# Mutating a minibinder against a tail assembly chaperone protein

Target, tail assembly chaperone protein: MLKTIKIDGKAVDFKITASFPIRFENQFNYDILQALLPTVAEVFEGVQNATTKEDEVTAVLNNLMSLKLTDIQKLVWVFAQTADKDIPEIVDWYDSFEEFPMFDVLKELVPCVISSLITKKKLQTITKKKES

Starting binder: NKDRILLAAFFLVIRGFLLFMEAIFNGDDDEEDEEIIEEIEDVLEKLEDLLESVDDDDEFTEFLKQSIRVVRTAIRIVRSR

In silico complex, binder last:
Amino acid sequence: MLKTIKIDGKAVDFKITASFPIRFENQFNYDILQALLPTVAEVFEGVQNATTKEDEVTAVLNNLMSLKLTDIQKLVWVFAQTADKDIPEIVDWYDSFEEFPMFDVLKELVPCVISSLITKKKLQTITKKKES
Amino acid sequence: NKDRILLAAFFLVIRGFLLFMEAIFNGDDDEEDEEIIEEIEDVLEKLEDLLESVDDDDEFTEFLKQSIRVVRTAIRIVRSR
């Protein structure tokens, strides 16, 4: 899946393929899926400790703020490098932007990641939702 | 593949969080809030679909149930503003 996002006035291409965990591991020498599991566990623990519904949302926000941003930065760079193998090394690439709006970039990329992970073979579940 | 399901659930929670933050920043427009609520409800439905795909005895079931509860709470907060 190819996605183009305007960042810092520039059209930046991103490509998300089923191979992204392998591409990540080739670049950074660890499994991004396994690296993200501890972050998921921290979100889980934070929600379990909440005593009110508002505390639950606060717990999610607090644990998302403790995300290892470098894991996310590396993943986003892998998507950019998959689209264009000639982009600079990760630090130089991020430094080439005056402002990198990670929040806005993630808002556009995260649905693409979800689509690559969830197959369309769940049409029966969608039909069940409509009937109930 | 349980690792795929867990990662999908994690990114669904992230999407719900991003939509929630958008509602907070745009908080003076009821019509936009309803559109964002519909998108958060789509996140919720996908989380519920993932929960159906795992056995009830799976250790990931509790994470999925808590993710669903968190996303429901986010919807309630946006609606109550």

All structures and effects described here are computed predictions of the binding interface, not measurements.

## 1. p.Phe10Val

In our computational screen, p.Phe10Val is predicted to strengthen binding greatly, and the mutant becomes the parent. In binder helix 1, Phe10 rests on target Thr39 and Val40, whereas valine meets target Leu36 and Leu37. The binder shifts, bringing its Asp3 and Leu6 against target Leu33 and its Leu7 against target Phe20. The smaller side chain probably lets the helix settle more snugly onto this hydrophobic surface.

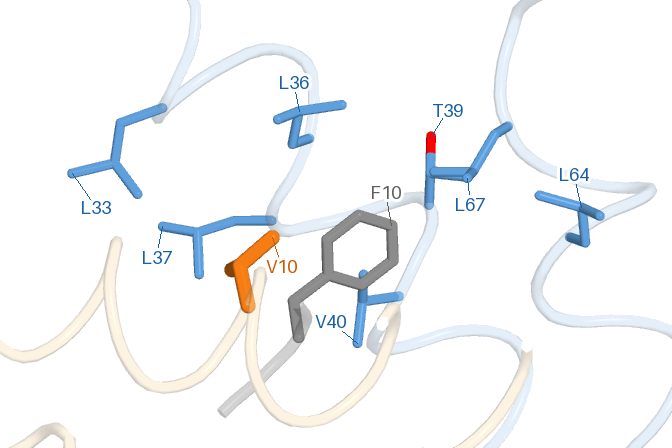
The p.Phe10Val site, with the old side chain gray, the new one orange, and target residues including Leu36, Leu37, Thr39 and Val40 blue. The close-ups each come from a single predicted structure, whose polar contacts are dashed; the text counts only contacts that most of the models share.

## 2. p.Gln66Ala

For p.Gln66Ala, the modelled result is a loss of binding relative to the parent, which stays. This helix 3 position touches target Phe44 with either side chain, but alanine presumably covers less of the ring. Farther off, binder Phe17 loses target Asn63.

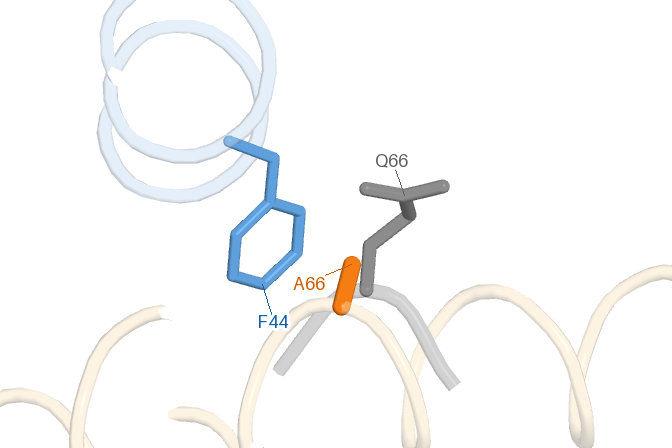
The p.Gln66Ala site beside target Phe44.

## 3. p.Glu22Asp

Here is the prediction for p.Glu22Asp: binding is essentially flat, so the parent is kept. Glu22, in helix 1, only grazes target Lys107, while aspartate lies against it and forms a salt bridge. An exposed ion pair may gain little over leaving both charges in water.

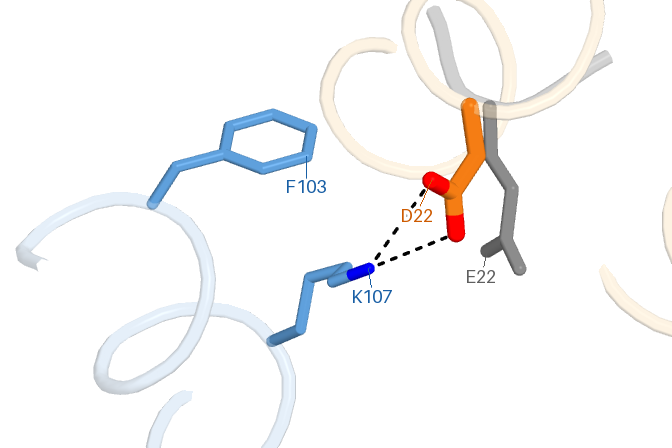
The p.Glu22Asp site with target Phe103 and Lys107.

## 4. p.Met21Ala

The p.Met21Ala mutation is predicted to leave binding about unchanged and is not carried forward. Alanine keeps this helix 1 position in contact with target Phe103. Binder Phe25 and Ser80 pick up target Leu61 and Lys53, while binder Val70 and Thr73 lose target Val43 and Glu56, so the changes may cancel.

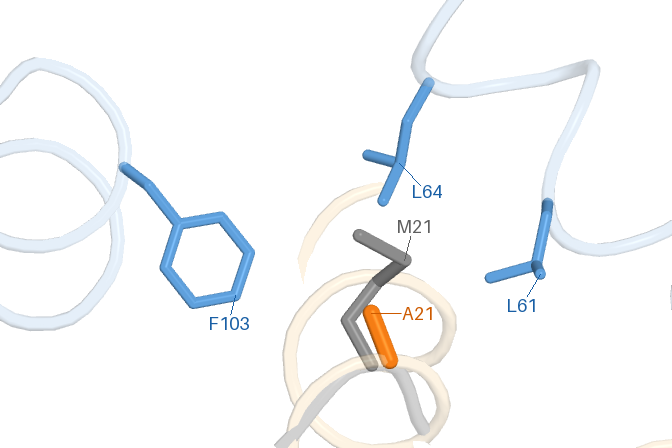
The p.Met21Ala site with target Leu61, Leu64 and Phe103.

## 5. p.Phe11Leu/p.Ile14Arg

For p.Phe11Leu/p.Ile14Arg, the computed result is a large loss, and the mutant is dropped. It has no reliable bound structure. In the parent, Phe11 reaches from helix 1 into a pocket of target Phe20, Leu36, Leu75, Val110 and Val113, while Ile14 brushes target Leu67 and Val110. Leucine may underfill the pocket, and arginine would put a charge among nonpolar groups; either could be responsible.

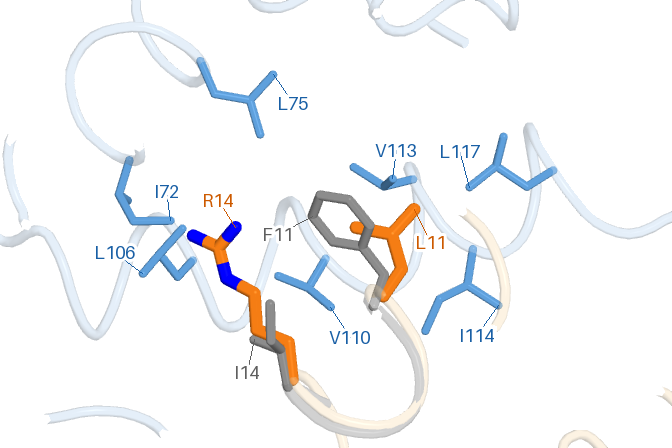
The p.Phe11Leu/p.Ile14Arg mutant laid onto the parent's pose, with target residues including Leu75, Val110 and Val113.

## 6. p.Arg69Phe

The call for p.Arg69Phe is that predicted binding stays about level, and the parent stands. In helix 3, arginine leans on target Gln48, while phenylalanine takes up target Phe44 and Val47. Binder Phe63 and Val70 lose those same two partners, and binder Lys46 loses target Ile118. The ring seems mostly to take over its neighbours' packing.

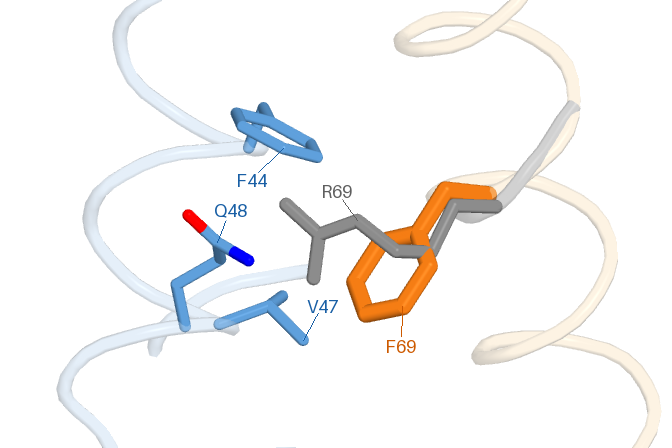
The p.Arg69Phe site with target Phe44, Val47 and Gln48.

## 7. p.Leu7His/p.Ala74Asn

Our screen predicts that p.Leu7His/p.Ala74Asn weakens binding severely, so it is set aside. No dependable pose emerges. The parent's Leu7, in helix 1, sits among target Phe20, Leu33 and Leu117, and its Ala74, in helix 3, just reaches target Val60. Both mutations bring polar groups to greasy surfaces. Leu7 has more packing to lose, but the effects cannot be separated.

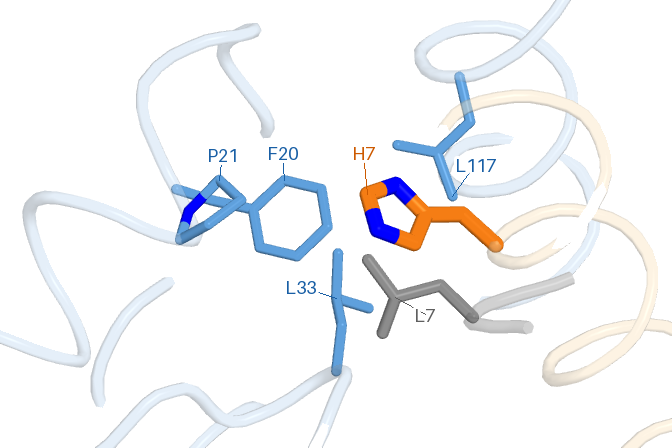
The p.Leu7His site with target Phe20, Pro21, Leu33 and Leu117.

## 8. p.Leu12Gln/p.Arg69Phe

With p.Leu12Gln/p.Arg69Phe, modelled binding falls below that of the parent, which is retained. Phe69 again trades target Gln48 for Phe44 and Val47. Because that mutation is about neutral alone, suspicion falls on Gln12 in helix 1. It still touches target Ile114, but an amide is probably a poorer partner there than leucine. Binder Arg15 also loses target Pro111.

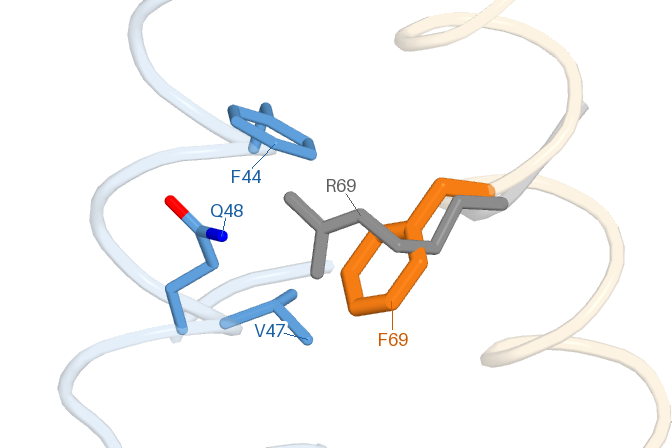
The p.Arg69Phe site in this double mutant, with target Phe44, Val47 and Gln48.

## 9. p.Val10Ala/p.Phe11Leu

Here is the prediction for p.Val10Ala/p.Phe11Leu: binding is sharply down, and neither mutation is kept. The mutant cannot be placed on the target with confidence. It shrinks two adjacent side chains, Val10 against target Leu36 and Leu37, and Phe11 in its pocket, probably leaving too little bulk. Both mutants carrying Leu11 fare very badly, although neither isolates it.

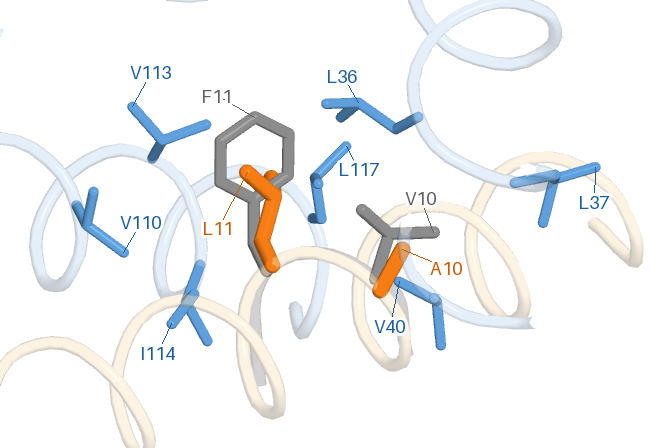
The p.Val10Ala/p.Phe11Leu sites with target residues including Leu36, Leu37, Val110 and Val113.

## 10. p.Arg4Ile/p.Leu18Phe

In the screen, p.Arg4Ile/p.Leu18Phe is predicted to weaken binding greatly and is discarded. Both sites lie in helix 1. Arg4 rests on target Leu117, which isoleucine hardly reaches. Phe18 keeps leucine's contacts with target Phe103, Leu106 and Val110 but loses Lys107. Binder Val13 also leaves target Val40, and binder Phe17 leaves target Val60 and Asn63. The larger ring may prop the helix away, though Ile4 could contribute too.

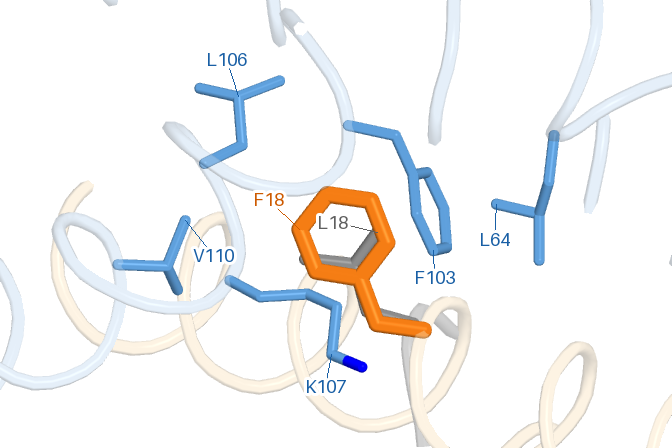
The p.Leu18Phe site with target residues including Phe103, Leu106, Lys107 and Val110.

## 11. p.Phe17Leu

For p.Phe17Leu, the computed result is near parity with the parent, which remains in place. Midway along helix 1, leucine keeps the ring's contacts with target Val60 and Asn63 and adds Leu64. Binder Arg4 swaps its packing on target Leu117 for a hydrogen bond to that residue's backbone. An aromatic ring appears unnecessary at position 17.

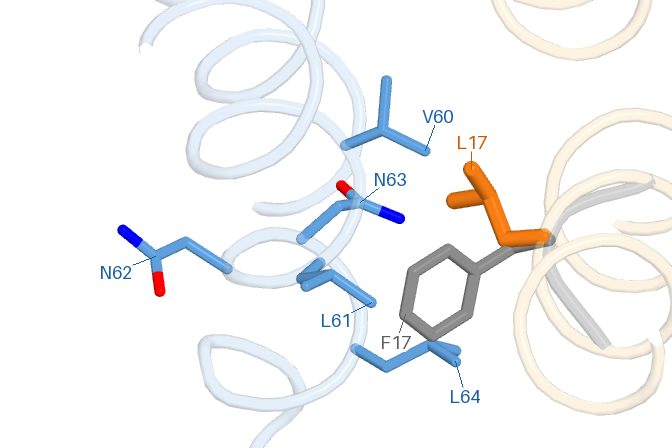
The p.Phe17Leu site with target residues including Val60, Asn63 and Leu64.

## 12. p.Phe17Ile

The call for p.Phe17Ile is that predicted binding is about flat, so Phe17 stays. Isoleucine likewise holds target Val60 and Asn63 and gains Leu64, while binder Phe25 picks up target Leu61. This site seems to accept sizeable hydrophobic side chains of several shapes.

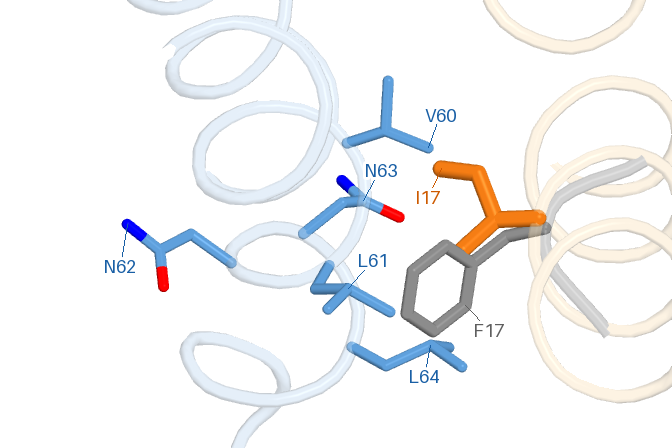
The p.Phe17Ile site with target residues including Val60, Asn63 and Leu64.

## 13. p.Val10Tyr

The p.Val10Tyr mutation is predicted to weaken binding and is not adopted. Tyrosine gives up valine's target partners, Leu36 and Leu37, for Pro38, Leu64 and Lys68, and hydrogen-bonds to the Leu64 backbone. The pose moves, separating binder Phe11, Val13 and Phe17 from target Phe20, Val40 and Asn63, respectively. As with the original phenylalanine, a ring here seems too bulky for the helix to seat well.

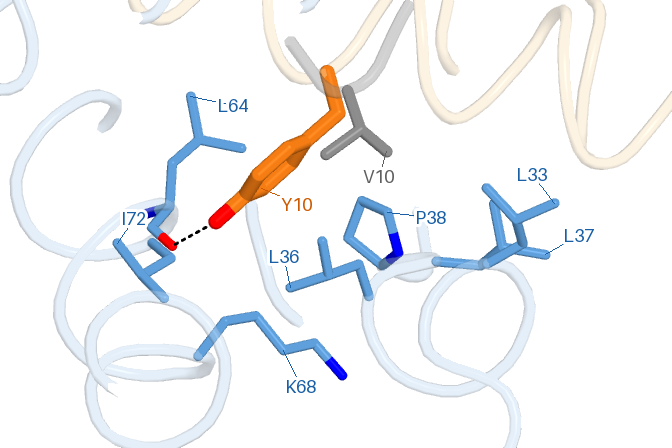
The p.Val10Tyr site with target residues including Leu36, Leu37, Pro38, Leu64 and Lys68.

## 14. p.Arg15Tyr/p.Arg69Phe

Modelled binding for p.Arg15Tyr/p.Arg69Phe is roughly on a par with the parent, which continues unchanged. In helix 1, tyrosine covers the same target Val110, Pro111 and Ile114 as arginine, while Phe69 keeps target Gln48 and adds Val47. Since Phe69 alone changes little, position 15 probably contributes through nonpolar surface more than charge.

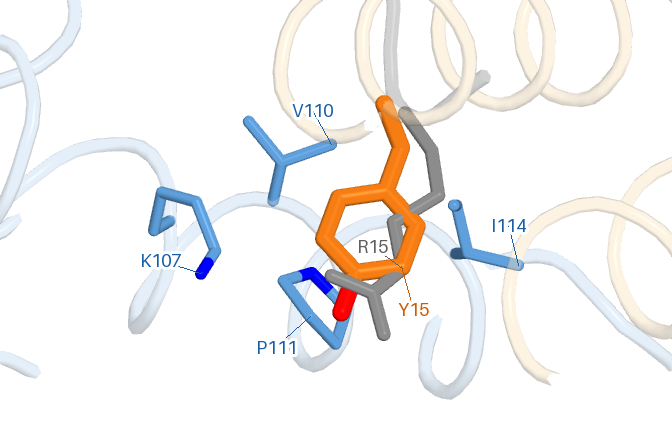
The p.Arg15Tyr site with target Lys107, Val110, Pro111 and Ile114.

## 15. p.Asn1Lys/p.Ile14Leu

Here is the prediction for p.Asn1Lys/p.Ile14Leu: binding is down, and the parent is kept. The binder's first residue makes no lasting target contact in either form. Leu14 sits more firmly on target Val110 than isoleucine does, yet binder Val13 and Phe17 lose target Val40 and Asn63. Leucine's different branching may nudge the helix, although this pair does not isolate it.

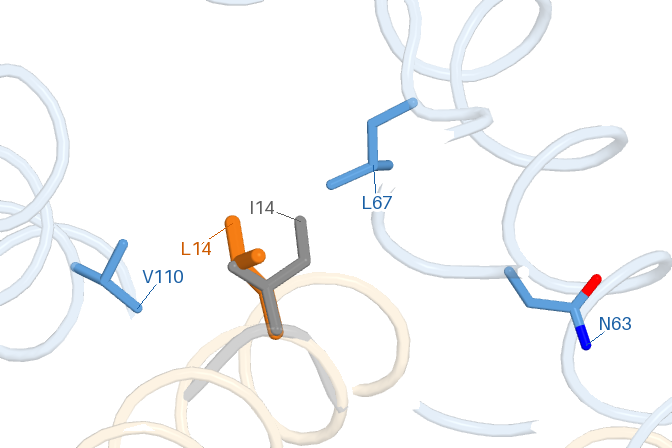
The p.Ile14Leu site with target Asn63, Leu67 and Val110.

## 16. p.Arg4Lys/p.Lys46Gln

Our screen predicts that p.Arg4Lys/p.Lys46Gln leaves binding much the same, and it is not taken forward. Lys4 lies on target Leu117 as arginine does, presumably through its long aliphatic stem. In helix 2, Lys46 rests against target Ile118, whereas glutamine only skims Ile114 and Ile118. That looser contact appears tolerable.

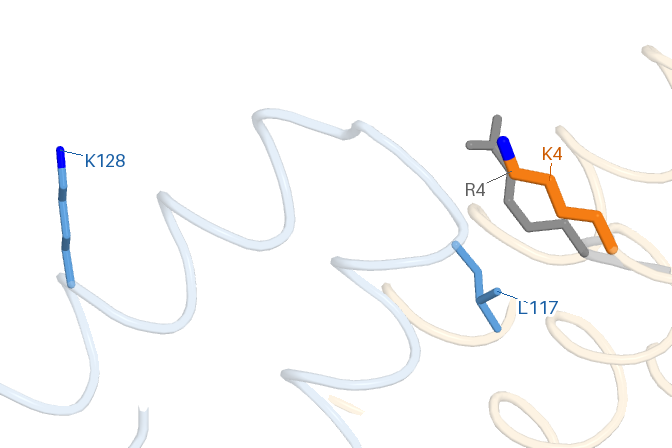
The p.Arg4Lys site with target Leu117 and Lys128.

## 17. p.Asp3Arg/p.Leu50Asp

For p.Asp3Arg/p.Leu50Asp, the computed result is a gain in binding over the parent, and both mutations are kept. At the start of helix 1, Arg3 retains aspartate's contact with target Leu33 and adds a salt bridge to target Asp31. Position 50, in helix 2, has no steady target partner before or after. Binder Phe11 and Val43 gain target Ile114, and binder Phe20 gains target Val57. The charge reversal is the likelier cause, but an indirect effect of Asp50 cannot be excluded.

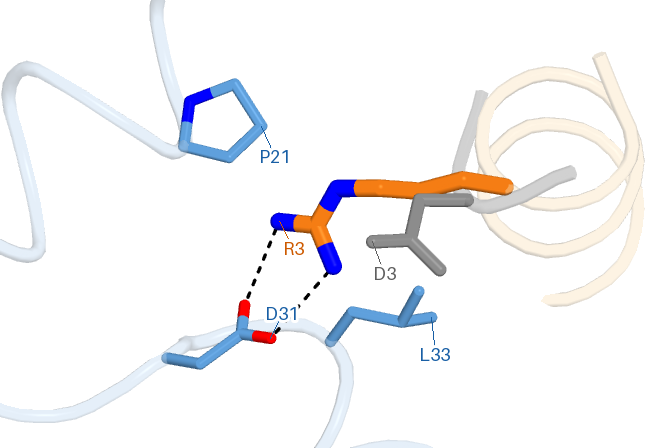
The p.Asp3Arg site with target Pro21, Asp31 and Leu33.

## The final design and what the target wants

The best design is p.Asp3Arg/p.Phe10Val/p.Leu50Asp, with a confidently modelled interface and far stronger predicted binding than the starting binder.

Final binder: NKRRILLAAVFLVIRGFLLFMEAIFNGDDDEEDEEIIEEIEDVLEKLEDDLESVDDDDEFTEFLKQSIRVVRTAIRIVRSR

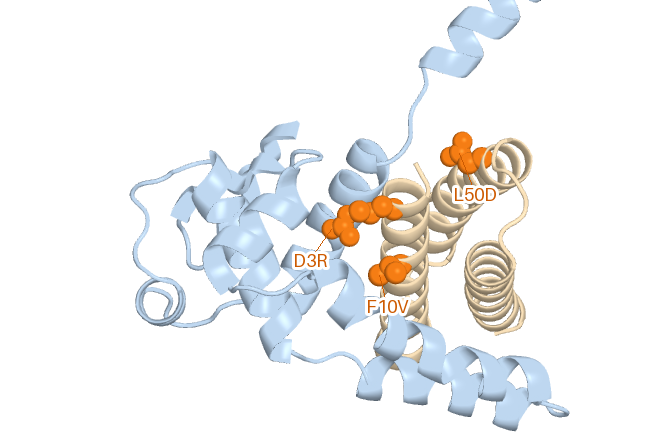
The final complex, with the target pale blue, the binder pale orange, and the side chains changed by p.Asp3Arg/p.Phe10Val/p.Leu50Asp as orange spheres.

The predictions favor a closely seated, hydrophobic helix 1. Its core is binder Leu7 near target Leu33 and Leu117, a compact valine at position 10 against target Leu36, Phe11 in the pocket lined by target Leu75, Val110 and Val113, and Leu18 beside target Phe103 and Leu106. Leucine at binder position 12 and isoleucine at 14 look worth keeping, while 17 accepts phenylalanine, leucine or isoleucine. Helix 3 covers target Phe44 and Val47, with glutamine preferred to alanine at binder position 66.

At the edge, the predictions favor Arg3 facing target Asp31, tested only together with Asp50. Binder positions 15, 21, 22 and 69 tolerate the substitutions tried, without benefit. They disfavor rings at position 10 and, on the less certain evidence of double mutants, a smaller residue at 11, a bulkier one at 18, and polar groups at 7, 12 or 14. An added contact seems to be worth little if it costs helix 1 its fit elsewhere.